The target is the lysozyme inhibitor LprI-like N-terminal domain-containing protein from Sphingobium, possibly just one domain of it.

Target sequence: MPVSAYAASCDAPRNGFDNVYCFAKVYMDLDRQLNENYVALMKLLNPAQKQVLRDGQRGWIAARDKQCYRSEGNSNAVNIDCALSTTRGRIQFLSDRLAECRGTGCNLSKLGRVGDS

Starting nanobody, numbered sequentially along the chain: QVQLVESGGGSVQAGGSLRLSCAASGQIGKIEYMGWFRQAPGKEREGVAALVPVFRFKYYADSVKGRFTVSLDNAKNTVYLQMNSLKPEDTALYYCAALIRLRSSSGPEPDGVYWGQGTQVTVSA

Predicted starting complex, target first:
């Protein structure tokens, strides 16, 4: 049974139910990109630096969960914009660290950051 | 590779309850989305309930809110649909579908959408 028959289009979701699928699909792609950048960066680091990055990444996950999963009101809805925006920011953060390590040298002062900057 | 198998369907009288299961097998890394769908004869397939595990997000069609509950057992890679206060209009073939990230896939084998074969639910007046 094709995905297109199940969901009309994620460019213009037709109802709230399809929007949940589309959110999950977008997040899955972002999470894949996040993990790819993380793995690529890890390969360029020595053991002490790997520990710094791992701790930073764990801290970032906890901060995102605290910020986004509590969502507004009395429903258990997640703040979708928060989840997507923070994840995109972290993808870029890791990409910047990766480019530094491949270029002028890893920026160790930023490697362990939890925030998006 | 990945297979989804629904179970727990059957016949009940109106007002009864059933619990459907959707068990995922294979090299499951993570279930990113699970949706329950149903299709009655001569009708379009409709979404019933959805779950996005990473965000603990659940969504229900208006026709089933308050009567149906979706849940996930991560240890068993199994999603459940608890159906209470069943009505004749709930009679349908129930399917699960999932977005699954594969455990062994460091290569090109796709994360993707998988569908079960369906399980019949019949509610008599």
């Amino acid at each position: 049974m094709p995905v297109s028959a199940y969901a009309a289009s994620c460019d213009a979701p037709r109802n709230g139910f399809d929007n949940v699928y589309c959110f999950a699909k977008v997040y899955m792609d972002l999470d894949r990109q996040l993990n790819e950048n993380y793995v690529a960066l890890m390969k360029l680091l020595n053991p002490a630096q790997k520990q710094v990055l791992r701790d930073g990444q764990r801290g970032w996950i906890a901060a995102r969960d605290k910020q986004c999963y509590r969502s507004e009101g009395n429903s258990n809805a997640v703040n979708i914009d928060c989840a997507l925006s923070t994840t995109r920011g972290r993808i870029q953060f890791l990409s910047d660290r990766l480019a530094e390590c491949r270029g002028t040298g890893c920026n160790l002062s930023k490697l362990g950051r939890v925030g998006d900057s | 590779q990945v297979q989804l198998v629904e179970s727990g369907g059957g016949s009940v009288q109106a007002g009864g309850s059933l619990r459907l299961s959707c068990a995922a097998s294979g090299q499951i890394g993570k279930i990113e989305y699970m949706g329950w769908f149903r299709q009655a004869p001569g009708k379009e397939r409709e979404g019933v309930a959805a779950l996005v595990p990473v965000f603990r997000f659940k969504y229900y069609a208006d026709s089933v809110k308050g009567r149906f509950t979706v849940s996930l057992d991560n240890a068993k890679n199994t999603v459940y649909l608890q159906m209470n206060s069943l009505k004749p209009e709930d009679t349908a073939l129930y399917y699960c579908a999932a977005l699954i990230r594969l455990r062994s896939s460091s290569g090109p084998e796709p994360d993707g959408v998988y569908w079960g074969q369906g399980t019949q639910v019949t509610v008599s007046a």

Every structure and effect on binding described here came from computation, not experiment.

The first trial changed the binder's phenylalanine 57 to leucine in CDR2 and aspartate 111 to asparagine in CDR3. Phe57 had rested against the target's Val20 and Val78, and Asp111 against its Met28. Predicted affinity was essentially unchanged, so the starting design remained the parent. Leu57 added the target's Phe23 to its neighbours, and Asn111 stayed on Met28. The separate effects of the changes could not be told apart.

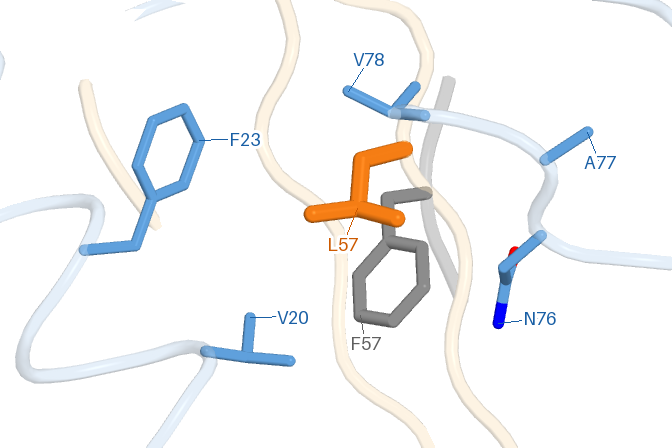
Phenylalanine 57 to leucine near the target's Val20, Phe23 and Val78, with the old side chain gray, the new one orange and target residues blue. The close-ups each come from a single predicted structure, whose polar contacts are dashed; the text counts only contacts that most of the models share.

Trial 2 changed tyrosine 33 to valine in CDR1, where the ring lay against the target's Val20, Tyr21 and Ala24. Predicted affinity was far lower, and the change was dropped. No reliable bound arrangement emerged, perhaps because valine was too short to cover this hydrophobic patch.

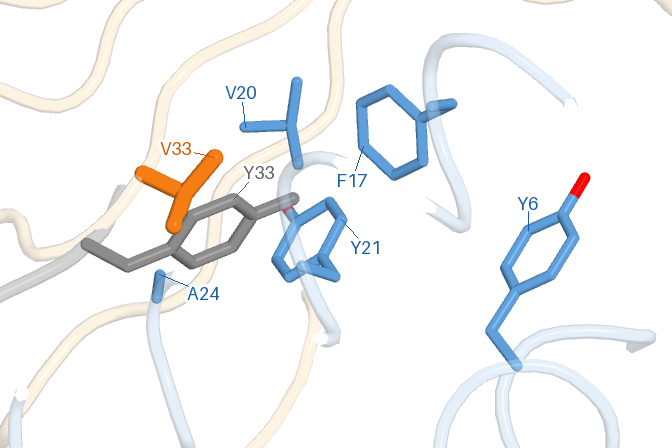
Tyrosine 33 to valine, with the target's Val20, Tyr21 and Ala24.

Trial 3 changed the same tyrosine 33 to isoleucine, again facing the target's Val20, Tyr21 and Ala24. This too was predicted to destabilize the complex greatly, and was discarded. The binder again could not be placed with confidence, suggesting that a branched aliphatic group was no substitute for a broad, flat ring.

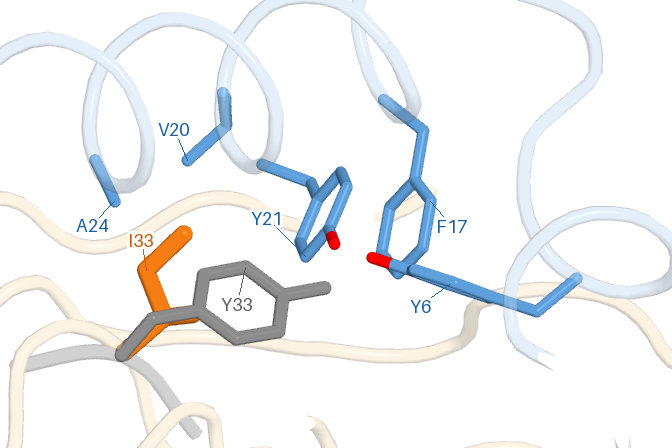
Tyrosine 33 to isoleucine, overlaid on the parent's pose beside the target's Val20, Tyr21 and Ala24.

In trial 4, the change was aspartate 111 to methionine, next to the target's Met28. Predicted affinity fell sharply, and the parent stood. Pairing two methionines might have seemed favorable, but the model gave no trustworthy complex from which to read a cause.

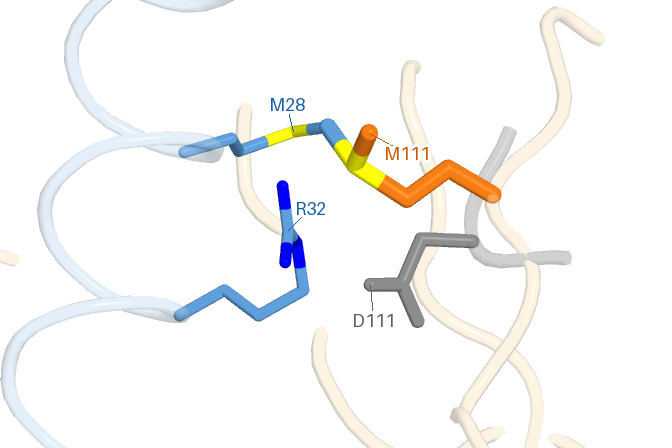
Aspartate 111 to methionine, with the target's Met28 and Arg32.

Trial 5 changed phenylalanine 55 to isoleucine in CDR2. The ring had sat among the target's Phe23, Tyr27, Tyr69, Val78 and Ala83. Predicted affinity barely moved, and the change was not kept. Ile55 retained Phe23, Tyr27 and Val78, which may have been the packing that mattered most. Near the target's Asp31, the binder lost both a salt bridge from Arg101 and a like-charge approach from Glu32, possibly offsetting effects.

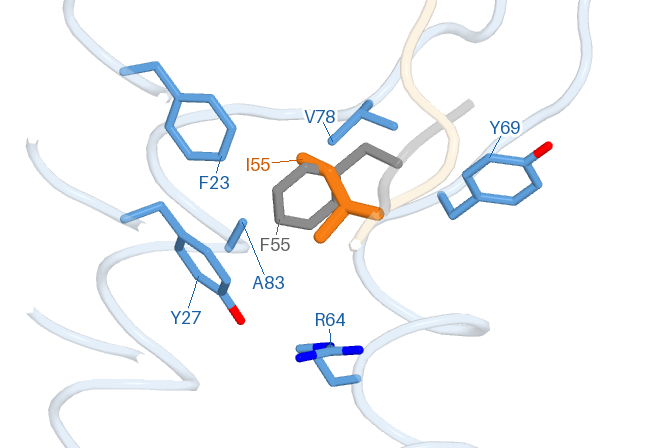
Phenylalanine 55 to isoleucine among the target's Phe23, Tyr27, Tyr69, Val78 and Ala83.

Trial 6 changed valine 113 to glutamate at a CDR3 position touching the target's Tyr21. The change was predicted to stabilize the complex, and this design became the parent. Glu113 lay against the target's Tyr6 and Tyr21 and formed hydrogen bonds to Tyr21 and the backbone of Ala7. The binder's framework residue Phe37 also met Ala7. The carboxylate probably helped by engaging polar groups that valine could not.

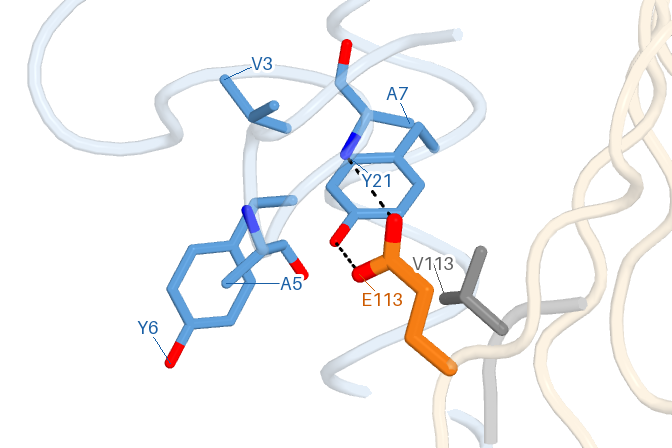
Valine 113 to glutamate, with the target's Tyr6, Ala7 and Tyr21.

Trial 7 changed phenylalanine 55 to tryptophan. In the new parent, Phe55 contacted the target's Phe23, Tyr27, Arg64, Val78 and Ala83. Predicted affinity stayed about level, so phenylalanine remained. Trp55 kept those neighbours and reached the target's Cys68, suggesting that the site had room for a larger ring but little use for it.

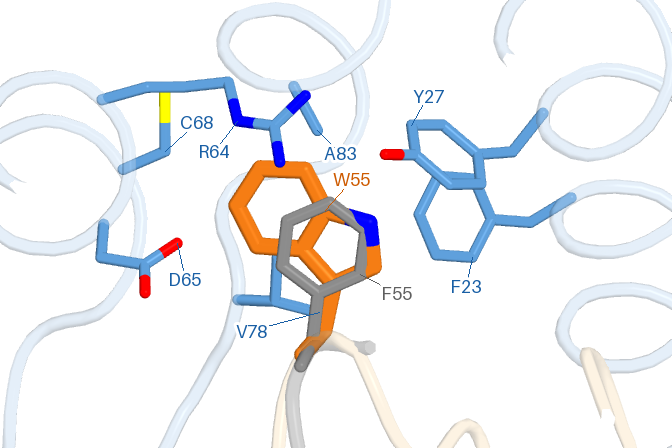
Tryptophan in place of phenylalanine 55, with the target's Phe23, Tyr27, Arg64 and Cys68.

Trial 8 changed aspartate 111 to phenylalanine, beside the target's Met28. Predicted affinity was lower, and the change was set aside. The ring still touched only Met28, while contacts shifted around it. The binder's Arg101 gained a hydrogen bond to the Met28 backbone and its Trp115 met the target's Tyr6, but binder residues Lys30, Phe55 and Arg101 lost the target's Asp31, Val78 and Arg32, respectively. The bulk may have unsettled the surrounding loops.

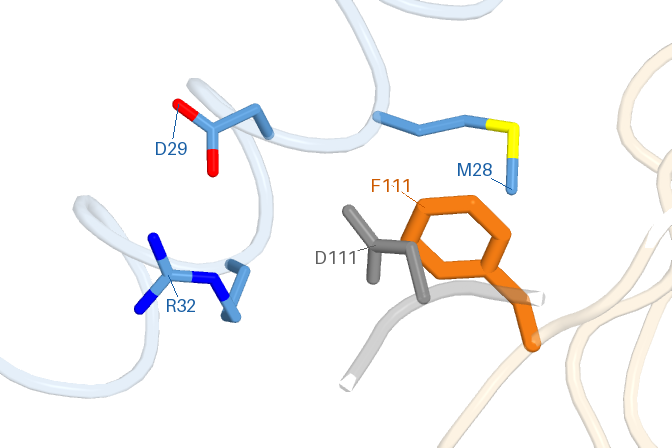
Aspartate 111 to phenylalanine near the target's Met28, Asp29 and Arg32.

Leucine 99 to tyrosine followed in trial 9. This CDR3 leucine had nestled against the target's Tyr21, Ala24, Lys25 and Met28. The change was predicted to destabilize the complex and was not carried forward. Tyr99 had the same neighbours, but the binder's Phe37 moved from the target's Ala7 to Tyr6 and Tyr21, and Glu113 lost Tyr6 and its hydrogen bond to Ala7. The larger side chain probably displaced the contacts gained in trial 6.

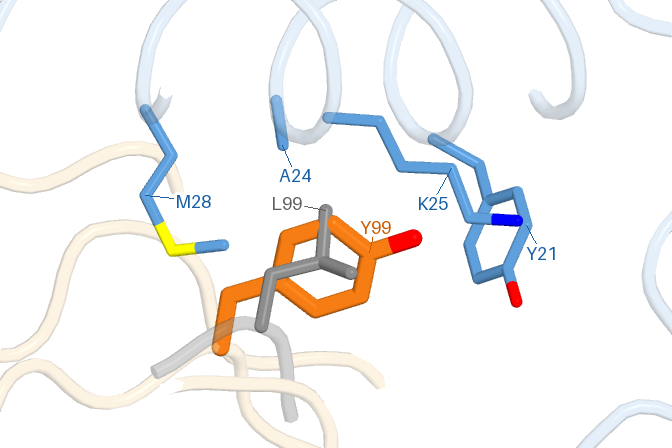
Leucine 99 to tyrosine, with the target's Tyr21, Ala24, Lys25 and Met28.

Trial 10 changed aspartate 111 to arginine, reversing the charge beside the target's Met28. Predicted affinity dropped, and aspartate stayed. Arg111 kept Met28 and formed a salt bridge with the target's Asp29, but binder residues Phe37, Arg101 and Glu113 lost packing against the target's Ala7, Arg32 and Tyr6, respectively. With methionine, phenylalanine and arginine all faring poorly, the position seemed to suit a short, polar side chain.

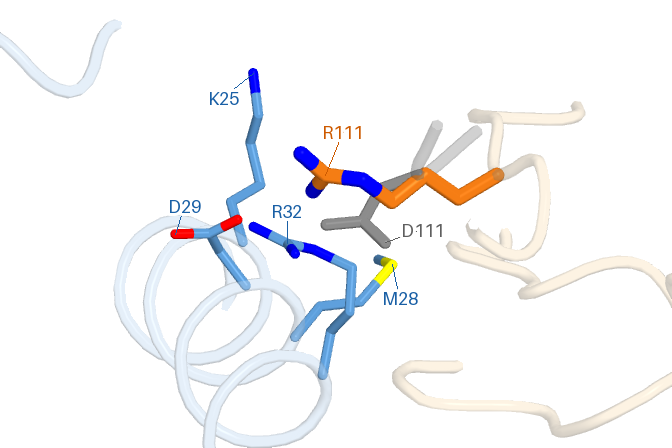
Aspartate 111 to arginine, with the target's Met28, Asp29 and Arg32.

Trial 11 changed alanine 50 to proline in CDR2, against the target's Phe17. The variant had lower predicted affinity and was dropped. Pro50 additionally reached the target's Val20, but the binder's Tyr59 lost that residue, and its Phe37 lost the target's Ala7 and Phe17. Proline's rigid ring may have crowded these neighbours or strained the backbone.

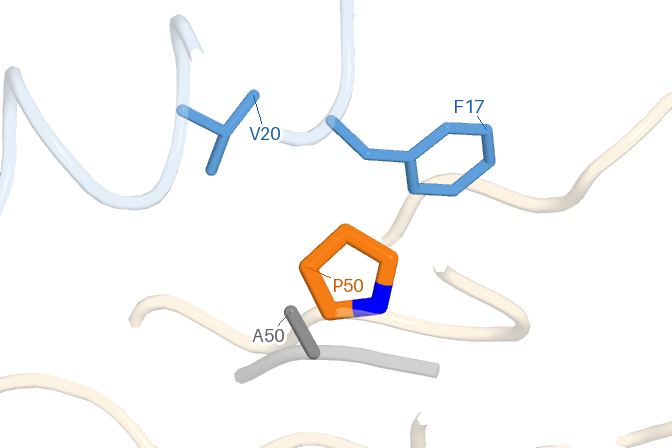
Alanine 50 to proline beside the target's Phe17 and Val20.

Trial 12 made the change of phenylalanine 57 to leucine on its own, where the ring had touched the target's Val20 and Val78. Predicted affinity was higher, giving a new parent. Leu57 held Val20 and traded Val78 for the target's Phe23, perhaps fitting this hydrophobic surface more snugly. Trial 1 had shown no gain, but that design carried Asn111 and lacked Glu113, either of which could have mattered.

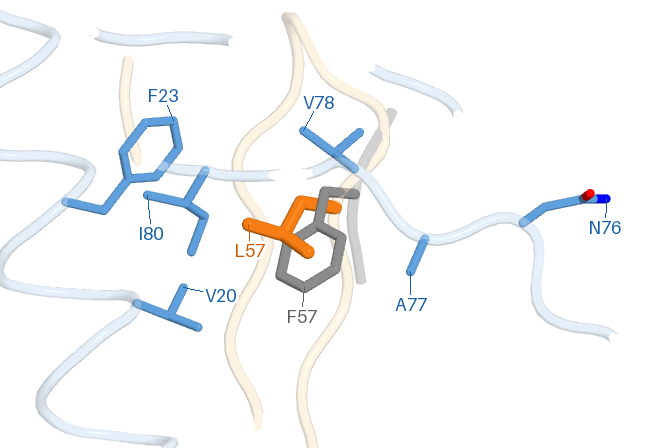
Phenylalanine 57 to leucine, with the target's Val20, Phe23, Val78 and Ile80.

Trial 13 combined glutamate 32 to tyrosine in CDR1 with tyrosine 59 to glutamate in CDR2. Glu32 had touched the target's Met28 and lain near its similarly charged Asp31, while Tyr59 had covered the target's Gly16, Phe17 and Val20. Together the changes were predicted to stabilize the complex, and both entered the parent. Tyr32 spread over Tyr27, Met28 and Asp31 and hydrogen-bonded to Asp31, and Glu59 kept the old neighbours. The binder's Glu109 gained a backbone hydrogen bond to the target's Arg32. Replacing repulsion with a hydrogen bond was a plausible benefit, though this trial alone could not assign credit.

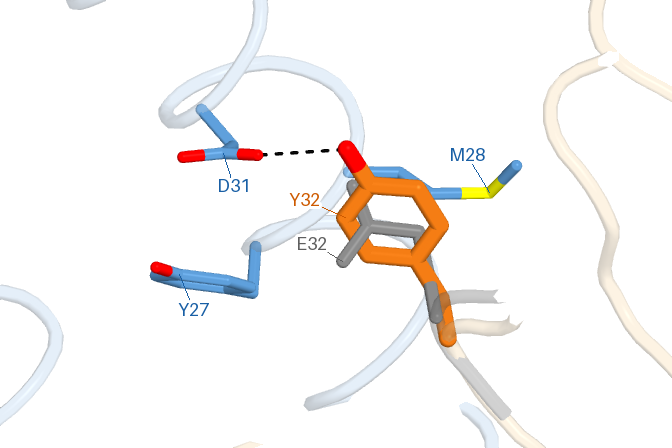
Glutamate 32 to tyrosine, with the target's Tyr27, Met28 and Asp31.

Trial 14 paired tyrosine 32 to histidine with phenylalanine 55 to valine. Tyr32 had contacted the target's Tyr27, Met28 and Asp31, and Phe55 its Phe23, Tyr27, Arg64, Val78 and Ala83. Predicted affinity was lower, and neither change was kept. His32 lost Tyr27 and the hydrogen bond to Asp31, and Val55 retained only Phe23, although the binder's Arg56 met the target's Tyr69. Either smaller side chain, or both, could have caused the decline.

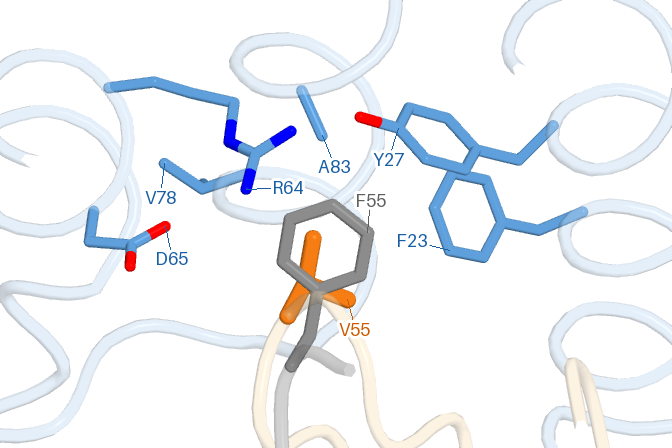
Phenylalanine 55 to valine, with the target's Phe23, Tyr27, Val78 and Ala83.

Trial 15 changed tyrosine 33 to phenylalanine, removing the hydroxyl from the ring on the target's Val20, Tyr21 and Ala24. Predicted affinity was much the same, and the parent was retained. Phe33 kept Tyr21 and Ala24. Nearby packing reshuffled, with the binder's Phe37 gaining the target's Tyr21 as Leu99 and Glu113 lost it, and Glu113 forming a salt bridge with the target's Lys25. Set beside trials 2 and 3, this suggested that the ring mattered more than the hydroxyl.

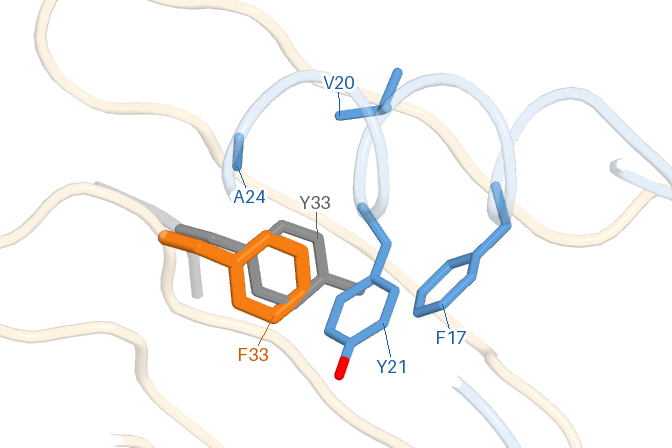
Tyrosine 33 to phenylalanine near the target's Val20, Tyr21 and Ala24.

Trial 16 changed glutamate 59 to tyrosine, restoring the original residue over the target's Gly16, Phe17 and Val20. There was no clear shift in predicted affinity, so Glu59 stayed. Tyrosine touched the same residues, and this indifference pointed to Tyr32 as the main source of the gain in trial 13.

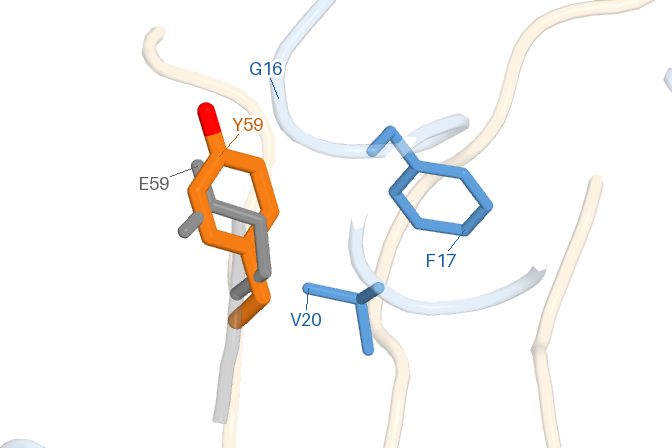
Glutamate 59 to tyrosine, with the target's Gly16, Phe17 and Val20.

Trial 17 changed valine 54 to arginine in CDR2 and isoleucine 100 to methionine in CDR3. Val54 had leaned on the target's Tyr27, while Ile100 only grazed its Met28. Predicted affinity held steady, and the changes were not adopted. Arg54 left Tyr27 and formed a salt bridge with the target's Asp65, but also approached the target's positive Arg64, which may have cancelled the benefit. Met100 remained at the margin.

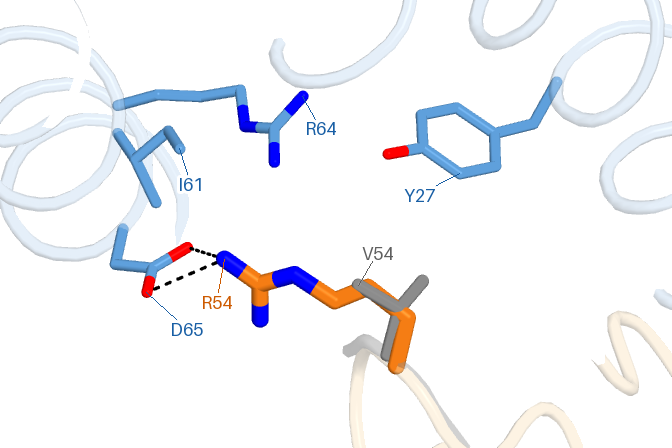
Valine 54 to arginine, with the target's Tyr27, Arg64 and Asp65.

The best design overall was that of trial 13, carrying glutamate 32 to tyrosine, phenylalanine 57 to leucine, tyrosine 59 to glutamate and valine 113 to glutamate. Its interface was modelled with confidence, and its predicted affinity was far higher than that of the starting design.

Final sequence: QVQLVESGGGSVQAGGSLRLSCAASGQIGKIYYMGWFRQAPGKEREGVAALVPVFRLKEYADSVKGRFTVSLDNAKNTVYLQMNSLKPEDTALYYCAALIRLRSSSGPEPDGEYWGQGTQVTVSA

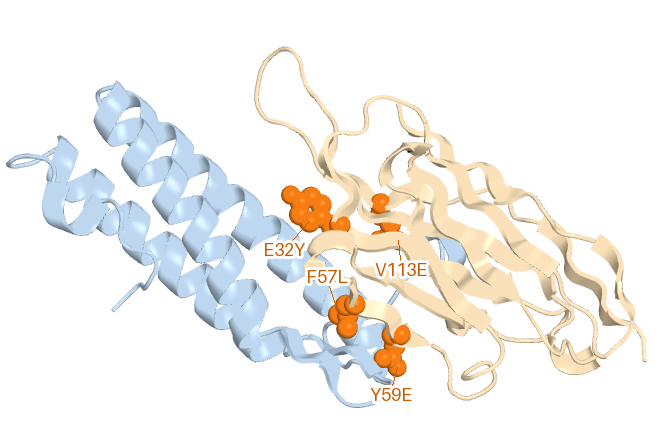
The whole final complex, with the target pale blue, the binder pale orange and side chains that differ from the start as orange spheres.

The predictions favored a binder that covered the target's largely hydrophobic helical face, from Phe17 to Met28, and made hydrogen bonds at its edges. On the binder, they called for an aromatic ring at position 33, leucine rather than a larger ring at 57 and 99, and alanine rather than proline at 50. Position 55 accepted isoleucine, phenylalanine or tryptophan, and 59 took either tyrosine or glutamate. At the edges, they favored tyrosine at 32 facing the target's Asp31, glutamate at 113 reaching the target's Ala7 backbone and Tyr21, and a short polar residue at 111, where aspartate formed a salt bridge with the target's Arg32 in the final model. They argued against branched aliphatic residues at 33, long or bulky ones at 111, an acid at 32, and new contacts made at the expense of neighbouring ones.